Client: How does a nanobody grip a surface where acidic side chains surround a small hydrophobic patch? That is the problem on this HicB family antitoxin, from a type II toxin-antitoxin system of Acetobacteraceae.

The target is: MKYAYPVTLVRNDDDSWTAFFDGLSGATDGKTREECLQEAVDLLVSALTFYVDENKPLPKPEPRRGRPLIAVPVLEAMKFILHDEMIAQKLTNKALGERLGVTETVVRRLRNPLHKSKVEIVERALNVLGIYPILETPS

The starting nanobody is: QLQLVESGGGLVQAGGSMRLSCAASGTILSFYMGWHRQAPGKQRELVAKILGDNTKYDDSVKGRFTISRDNTKNTVYLQMNSLKVEDTAVYYCAAIRIGRRGTEYWGQGTQVTVSS

Backbone model:
């Protein structure tokens, strides 16, 4: 899966935890390792959304041995795939909207993880761009 | 329950400078901090935002405004230079976290008036 990023976890002196992602902005914490990992998912989505706002392709994850991978949640990952593919094809929000029969405001929302979208419309947008996702689970 | 309080607004002549501050009641470490503005009769728009060391500016303010943060004081700043009449608006501080535990906190706003 291309949308999973290695997290750096640090145990603090007070037995709380800090998490951050190499090459991404921001940090988060949690009272336990599990809470910190839950916060890290939200941090990851927020940090990656900065690239959508800048109209830049997302940075490629660089997995490292011994560091856990944090997966972007499925719907947000599909939105990021849509964003990256629109950049690769140099497709504007208006142009995709014309192909989908929707406004460019709707397209802007499809690319933005802040806004909830139905998975069916995000998948339809990907299909219009020639992208047919295959879901795999790690073995 | 994160409270945000803006300060530093007021009246300034075009070409002047002003610095806004946003004090938070708790840690801002994991928040996407930002400044938004709303002119009369217009929609609220993003001015600038910061997460860690990464910053983004609206095109209308690039080169004139600088966002910064002090995590030890839980404070975010907006330095506004070369002010224009078009910059007149209520400026709001926001703390935003996207995702499963996503939330938004907003300040009450501070008026900035740029006179010609």
């Amino acid at each position: 899966m291309k949308y999973a990023y290695p997290v750096t976890l640090v145990r603090n002196d007070d037995d709380s935890w800090t998490a951050f992602f190499d090459g991404l902005s921001g940090a988060t914490d949690g009272k336990t390792r599990e809470e910190c990992l839950q916060e890290a998912v939200d941090l990851l989505v927020s940090a990656l959304t900065f690239y959508v706002d800048e109209n830049k392709p997302l940075p490629k994850p660089e997995p490292r041995r011994g560091r856990p991978l944090i997966a972007v949640p499925v719907l947000e990952a599909m939105k990021f795939i849509l964003h990256d593919e629109m950049i690769a094809q140099k497709l504007t929000n208006k142009a995709l909207g014309e192909r989908l029969g929707v406004t460019e405001t709707v397209v802007r929302r499809l690319r933005n993880p802040l806004h909830k979208s139905k998975v069916e419309i995000v998948e339809r947008a990907l299909n219009v761009l020639g992208i047919y996702p295959i879901l795999e689970t790690p073995s | 329950q994160l409270q945000l309080v803006e300060s530093g607004g007021g009246l300034v002549q075009a070409g002047g400078s002003m610095r806004l501050s946003c004090a938070a009641s708790g840690t801002i470490l994991s928040f996407y901090m930002g400044w938004h503005r709303q002119a009369p009769g217009k929609q609220r728009e993003l001015v600038a935002k910061i997460l860690g060391d990464n910053t983004k500016y609206d095109d209308s303010v690039k080169g004139r405004f600088t966002i910064s943060r002090d995590n030890t004081k839980n404070t975010v700043y907006l330095q506004m230079n070369s002010l224009k009449v078009e910059d007149t608006a209520v400026y709001y501080c926001a703390a935003i976290r996207i995702g499963r535990r996503g939330t938004e906190y907003w300040g009450q706003g501070t008026q900035v008036t740029v006179s010609s």

Consultant: Covering such a patch means displacing water without stranding the nearby charges. Every structure here is computed, and every verdict on binding is a prediction drawn from a modelled interface, not a measurement.

Client: What happens with G52A and R100E together?

Consultant: Binder Gly52 grazes target Ser25 and Gly26, while the backbone of binder Arg100 hydrogen-bonds to target Asp42. The mutant is a predicted loss, with no reliable pose. Glutamate may be repelled by the acidic helix, but either mutation could be responsible.

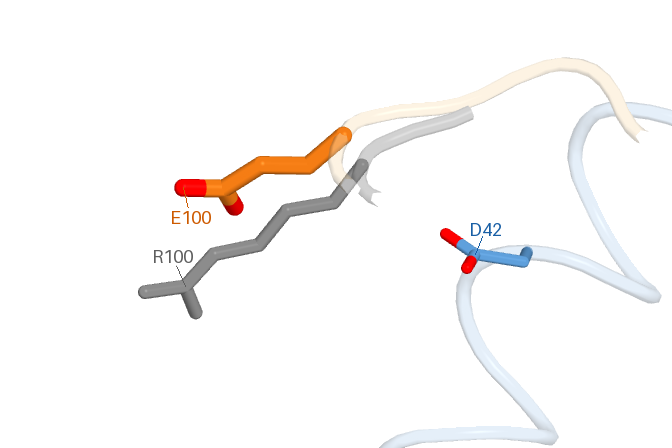
R100E is shown near target Asp42, with the old side chain gray, the new one orange and target residues blue. These views use one predicted model apiece and draw its polar contacts as dashes; the description keeps to bonds found in a majority of the models.

Client: And Y32K, in CDR1?

Consultant: Tyr32 rests against target Ser46 and Phe50. Lysine brings a predicted loss. The binder cannot be placed confidently, which suggests this spot favors a ring over a flexible, charged chain.

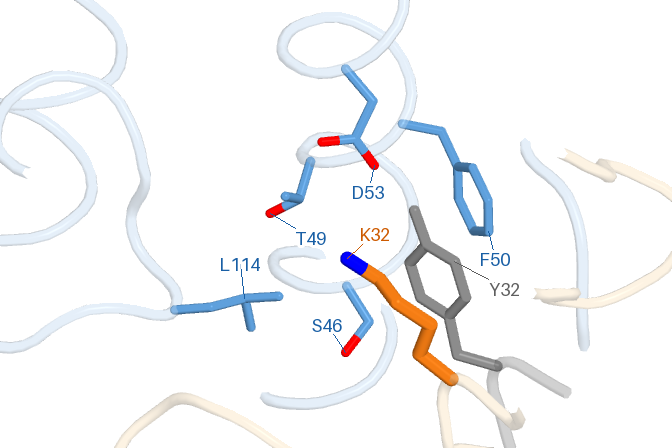
Y32K is shown with target Ser46, Thr49, Phe50 and Asp53.

Client: What about D53A, in CDR2?

Consultant: The binder's Asp53 only brushes target Ser25, and the prediction is essentially unchanged. Alanine brushes it too, so the carboxylate probably adds little here, although binder Tyr32 slips off target Phe50. The parent sequence stays.

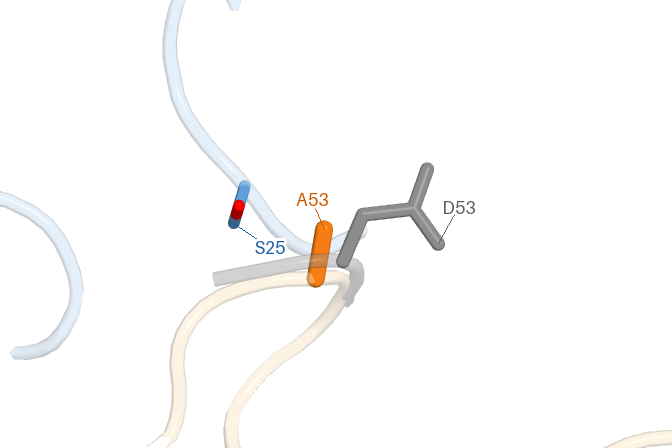
D53A is shown beside target Ser25.

Client: How does Y32W fare?

Consultant: Replacing the tyrosine that lies on target Ser46 and Phe50 gives a large predicted gain. Tryptophan keeps that packing and hydrogen-bonds to the Ser46 backbone. Its indole probably suits the helix by combining a broad face with an NH donor. This mutant becomes the parent sequence.

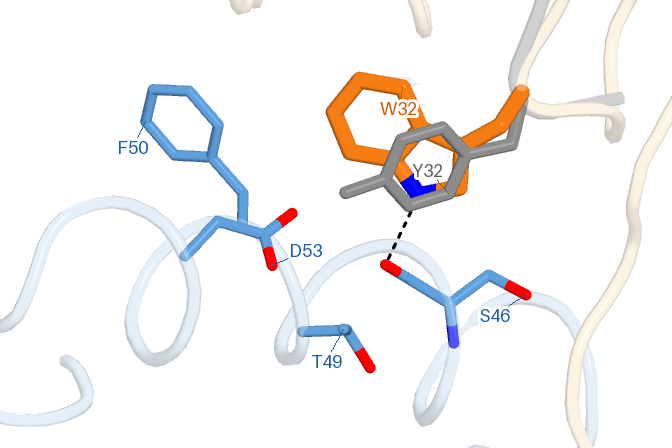
Y32W is shown with target Ser46, Thr49, Phe50 and Asp53.

Client: And T55V?

Consultant: Binder Thr55 hardly reaches target Phe50. Neither gain nor loss is predicted. Valine is just as peripheral, and is not kept.

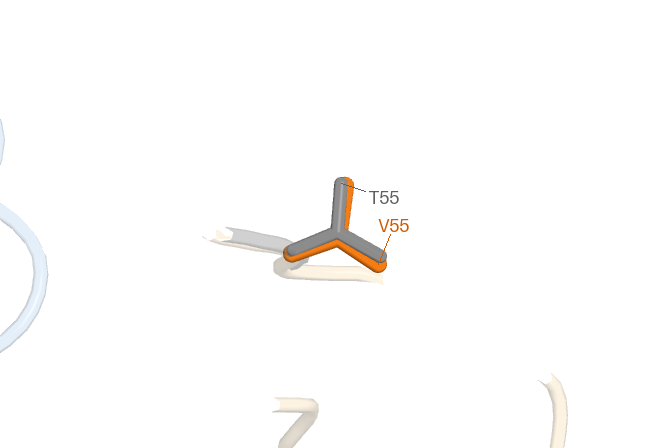
T55V is shown with no target residue close enough to draw.

Client: What does S30F do?

Consultant: Binder Ser30 sits against target Thr28 and shares a backbone-to-backbone hydrogen bond with target Ala27. The predicted loss is large. Phenylalanine spreads over target Ala27, Thr28 and Asp29, but that bond disappears, as does the one from binder Trp32 to target Ser46. The bulk seems to shift the binder out of register.

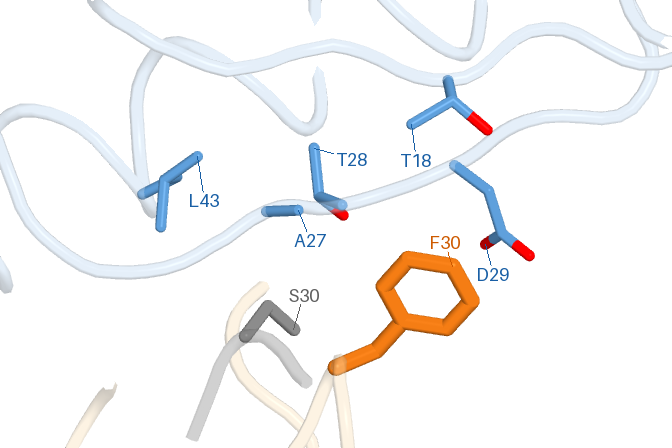
S30F is shown with target Ala27, Thr28, Asp29 and Leu43.

Client: And I98F, in CDR3?

Consultant: Ile98 nestles among target Val45, Ser46, Thr49, Pro113 and Leu114, its backbone bonded to Ser46. The prediction holds level. Phenylalanine keeps these contacts, so the patch apparently accepts either hydrophobic shape. Isoleucine stays.

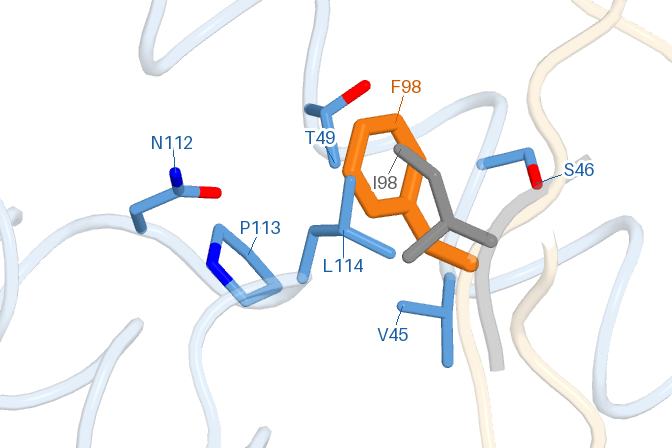
I98F is shown with target Val45, Ser46, Thr49, Pro113 and Leu114.

Client: What about R97Y?

Consultant: Binder Arg97 forms a salt bridge with target Glu39 and leans on target Asp42. A large predicted loss follows, and no dependable pose emerges. Neutral tyrosine cannot replace the charge pairing, which is the likely cause.

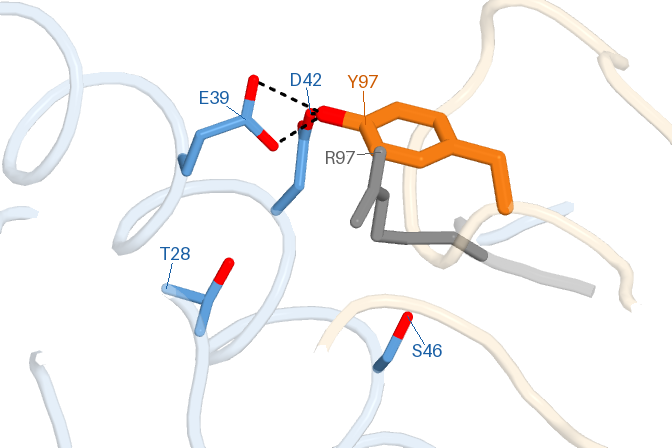
R97Y is shown with target Thr28, Glu39, Asp42 and Ser46.

Client: How do L29I and N54G do together?

Consultant: Binder Leu29 contacts target Ala27, and binder Asn54 lies against target Ser25 and Phe50. The pair gives a predicted loss. Isoleucine still reaches Ala27, but glycine scarcely meets its neighbours, and binder Asp53 loses its backbone bond to Ser25. A looser CDR2 may contribute, though the mutations are not separated here.

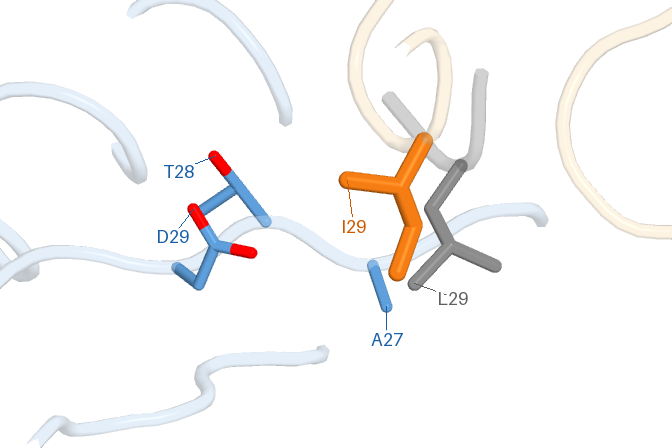
L29I is shown with target Ala27, Thr28 and Asp29.

Client: And D53E with G102R?

Consultant: Binder Asp53 bonds through its backbone to target Ser25, while binder Gly102 skims target Asp42. This is a predicted gain, and both mutations enter the parent sequence. Glu53 keeps the bond, and Arg102 hydrogen-bonds to the backbone of target Leu114. Binder Trp32 and Arg100 add bonds to target Thr49 and Gln38 respectively, while binder Arg101 loses its salt bridge to target Glu39. Arginine's reach plausibly helps, but neither mutation can take sole credit.

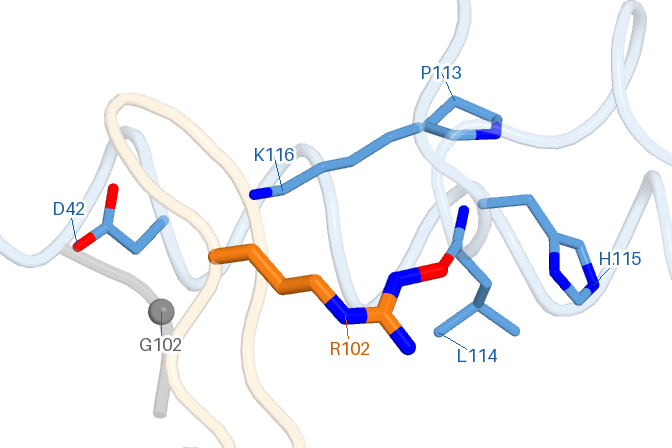
G102R is shown with target Asp42, Pro113, Leu114 and His115.

Client: What does R101G do?

Consultant: Binder Arg101 now has no stable partner on the target. Removing it yields a predicted gain, and the mutant becomes the parent sequence. Glycine has no lasting contact either, though binder Leu51 gains a backbone bond to target Ser25 and some other contacts lapse. The contacts offer no clear explanation; perhaps glycine eases the CDR3 turn.

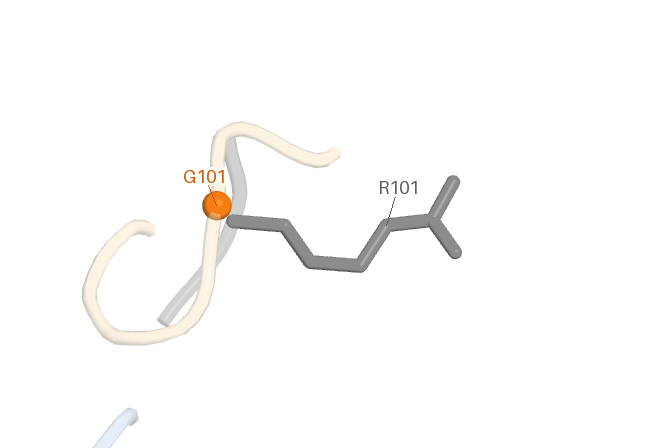
R101G is shown with no target residue near enough to draw.

Client: And N54Y?

Consultant: Binder Asn54 touches target Ser25 and Phe50. The result is a predicted tie, so asparagine stays. Tyrosine also reaches target Leu24 and Ala47 and bonds to the Ser25 backbone, showing that more contact need not improve a design.

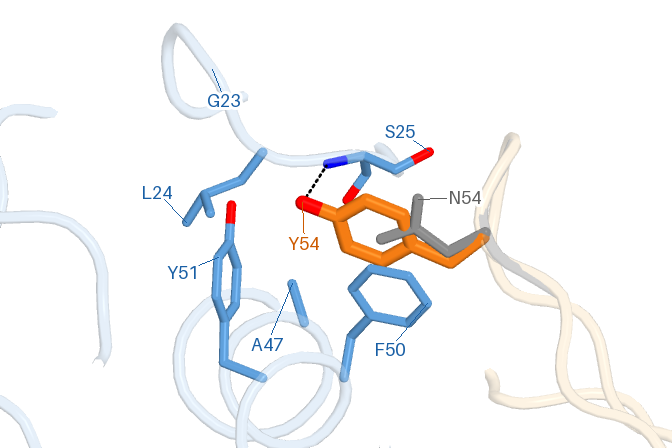
N54Y is shown with target Leu24, Ser25, Ala47 and Phe50.

Client: What about K56R with R102G?

Consultant: Binder Lys56 bonds to the backbone of target Asp53 and pairs with target Glu54; binder Arg102 bonds to target Leu114. Together the mutations produce a large predicted loss. Arg56 preserves lysine's contacts, whereas Gly102 gives up Leu114, and binder Arg100 loses its salt bridge to target Glu39. That points toward position 102 without isolating it.

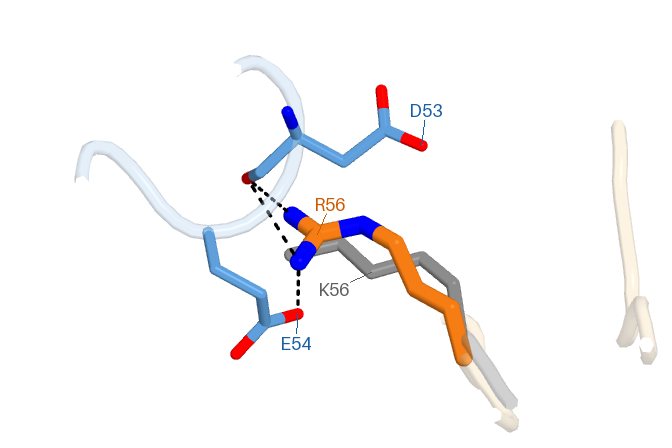
K56R is shown with target Asp53 and Glu54.

Client: And E53D with N54V?

Consultant: Binder Glu53 has its backbone bond to target Ser25, and binder Asn54 meets target Ser25 and Phe50. The mutant shows a large predicted loss. Both replacements retain those contacts, leaving the cause unexplained.

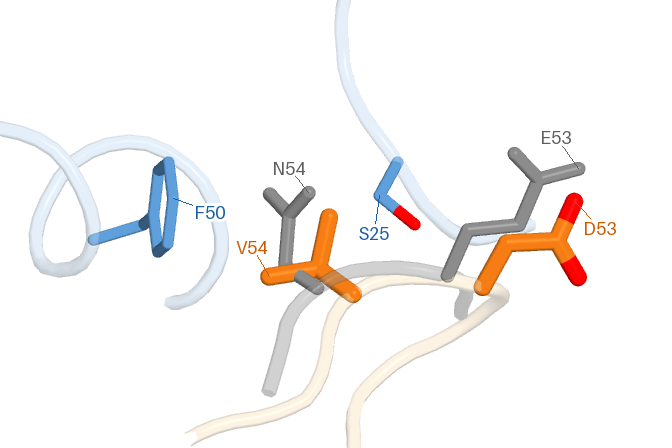
N54V and E53D are shown with target Ser25 and Phe50.

Client: What happens with W32Y?

Consultant: Binder Trp32 covers target Ser46 and Phe50, bonding to the Ser46 backbone and to target Thr49. Reverting causes a large predicted loss. Tyrosine keeps the packing but trades those bonds for one to target Asp53, and binder Ile98 loses its backbone bond to Ser46. This again suggests a specific fit for the indole.

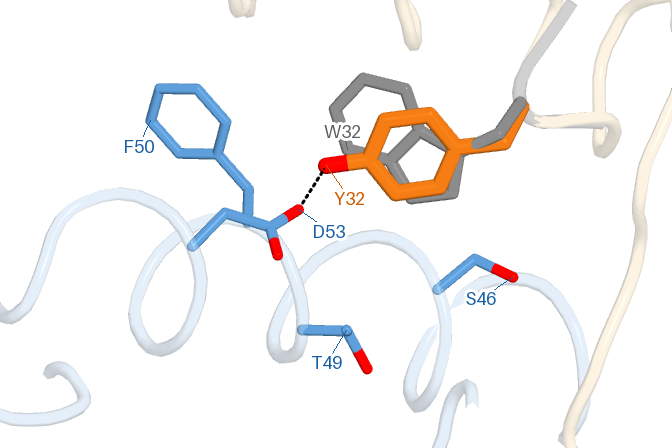
W32Y is shown with target Ser46, Thr49, Phe50 and Asp53.

Client: And G99A?

Consultant: Binder Gly99 lies just within reach of target Val41, Asp42, Val45, Pro73 and Glu76. Adding a methyl group brings a large predicted loss. Alanine presses on Asp42, while binder Arg100 lets go of target Gln38 and Glu39. The loop probably needs glycine's small size or backbone freedom.

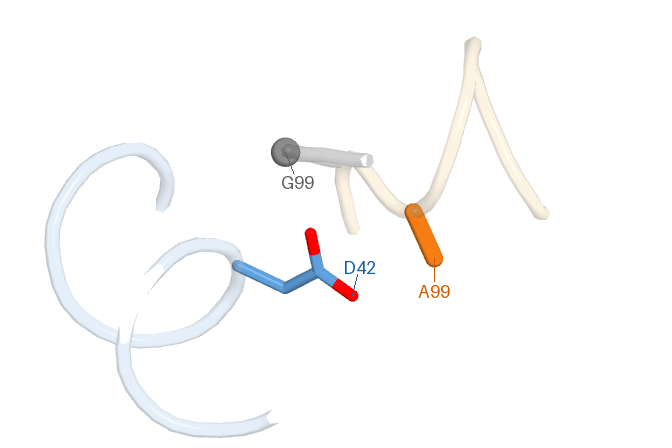
G99A is shown near target Asp42, with the old binder laid onto the new pose.

Client: How does L29I do alone?

Consultant: Binder Leu29 rests on target Ala27. Here the predicted loss is large. Isoleucine keeps the contact, so the reason is unclear; branching next to the backbone may suit CDR1 poorly.

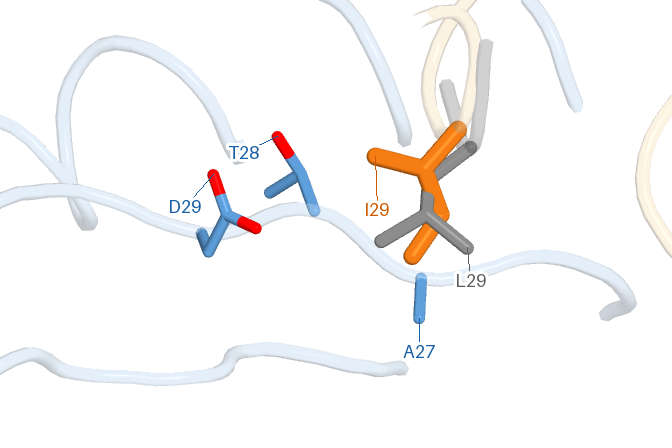
L29I is shown with target Ala27, Thr28 and Asp29.

Client: And L29I with R97I?

Consultant: Binder Leu29 touches target Ala27, and binder Arg97 now forms salt bridges with target Glu39 and Asp42. The outcome is a large predicted loss, without a trustworthy pose. Losing the charge probably hurts, but L29I is already costly alone.

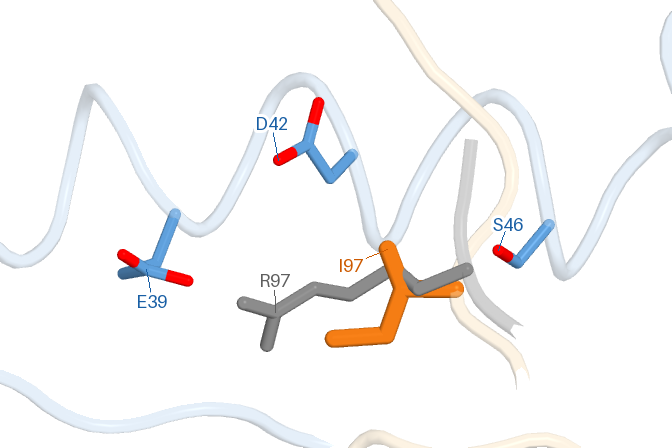
R97I is shown with target Glu39, Asp42 and Ser46.

Client: Which design comes out best?

Consultant: The one carrying Y32W, D53E, R101G and G102R, a large predicted gain over the start, with a confidently modelled interface.

Its sequence is: QLQLVESGGGLVQAGGSMRLSCAASGTILSFWMGWHRQAPGKQRELVAKILGENTKYDDSVKGRFTISRDNTKNTVYLQMNSLKVEDTAVYYCAAIRIGRGRTEYWGQGTQVTVSS

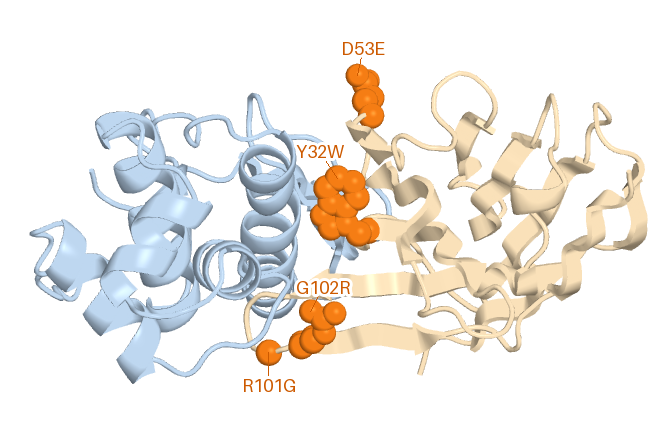
The final complex is shown with the target pale blue, the binder pale orange and side chains that differ from the start as orange spheres.

Client: So what does this target want from a binder?

Consultant: The predictions favor tryptophan at 32, against target Ser46, Thr49 and Phe50, and a hydrophobic residue at 98, against target Val45, Pro113 and Leu114. Around these they favor positive side chains with definite partners: binder Arg97 and Arg100 for target Glu39 and Asp42, binder Lys49 and Lys56 for target Asp53 and Glu54, and binder Arg102 for the backbone of target Leu114.

Within the binder, they also favor keeping Leu29, a small residue at 30, glycines at 99 and 101, and Glu53, whose own contribution is unresolved. They disfavor removing the partnered arginines, adding bulk at 30 or 99, and assuming that a similar side chain makes a harmless swap.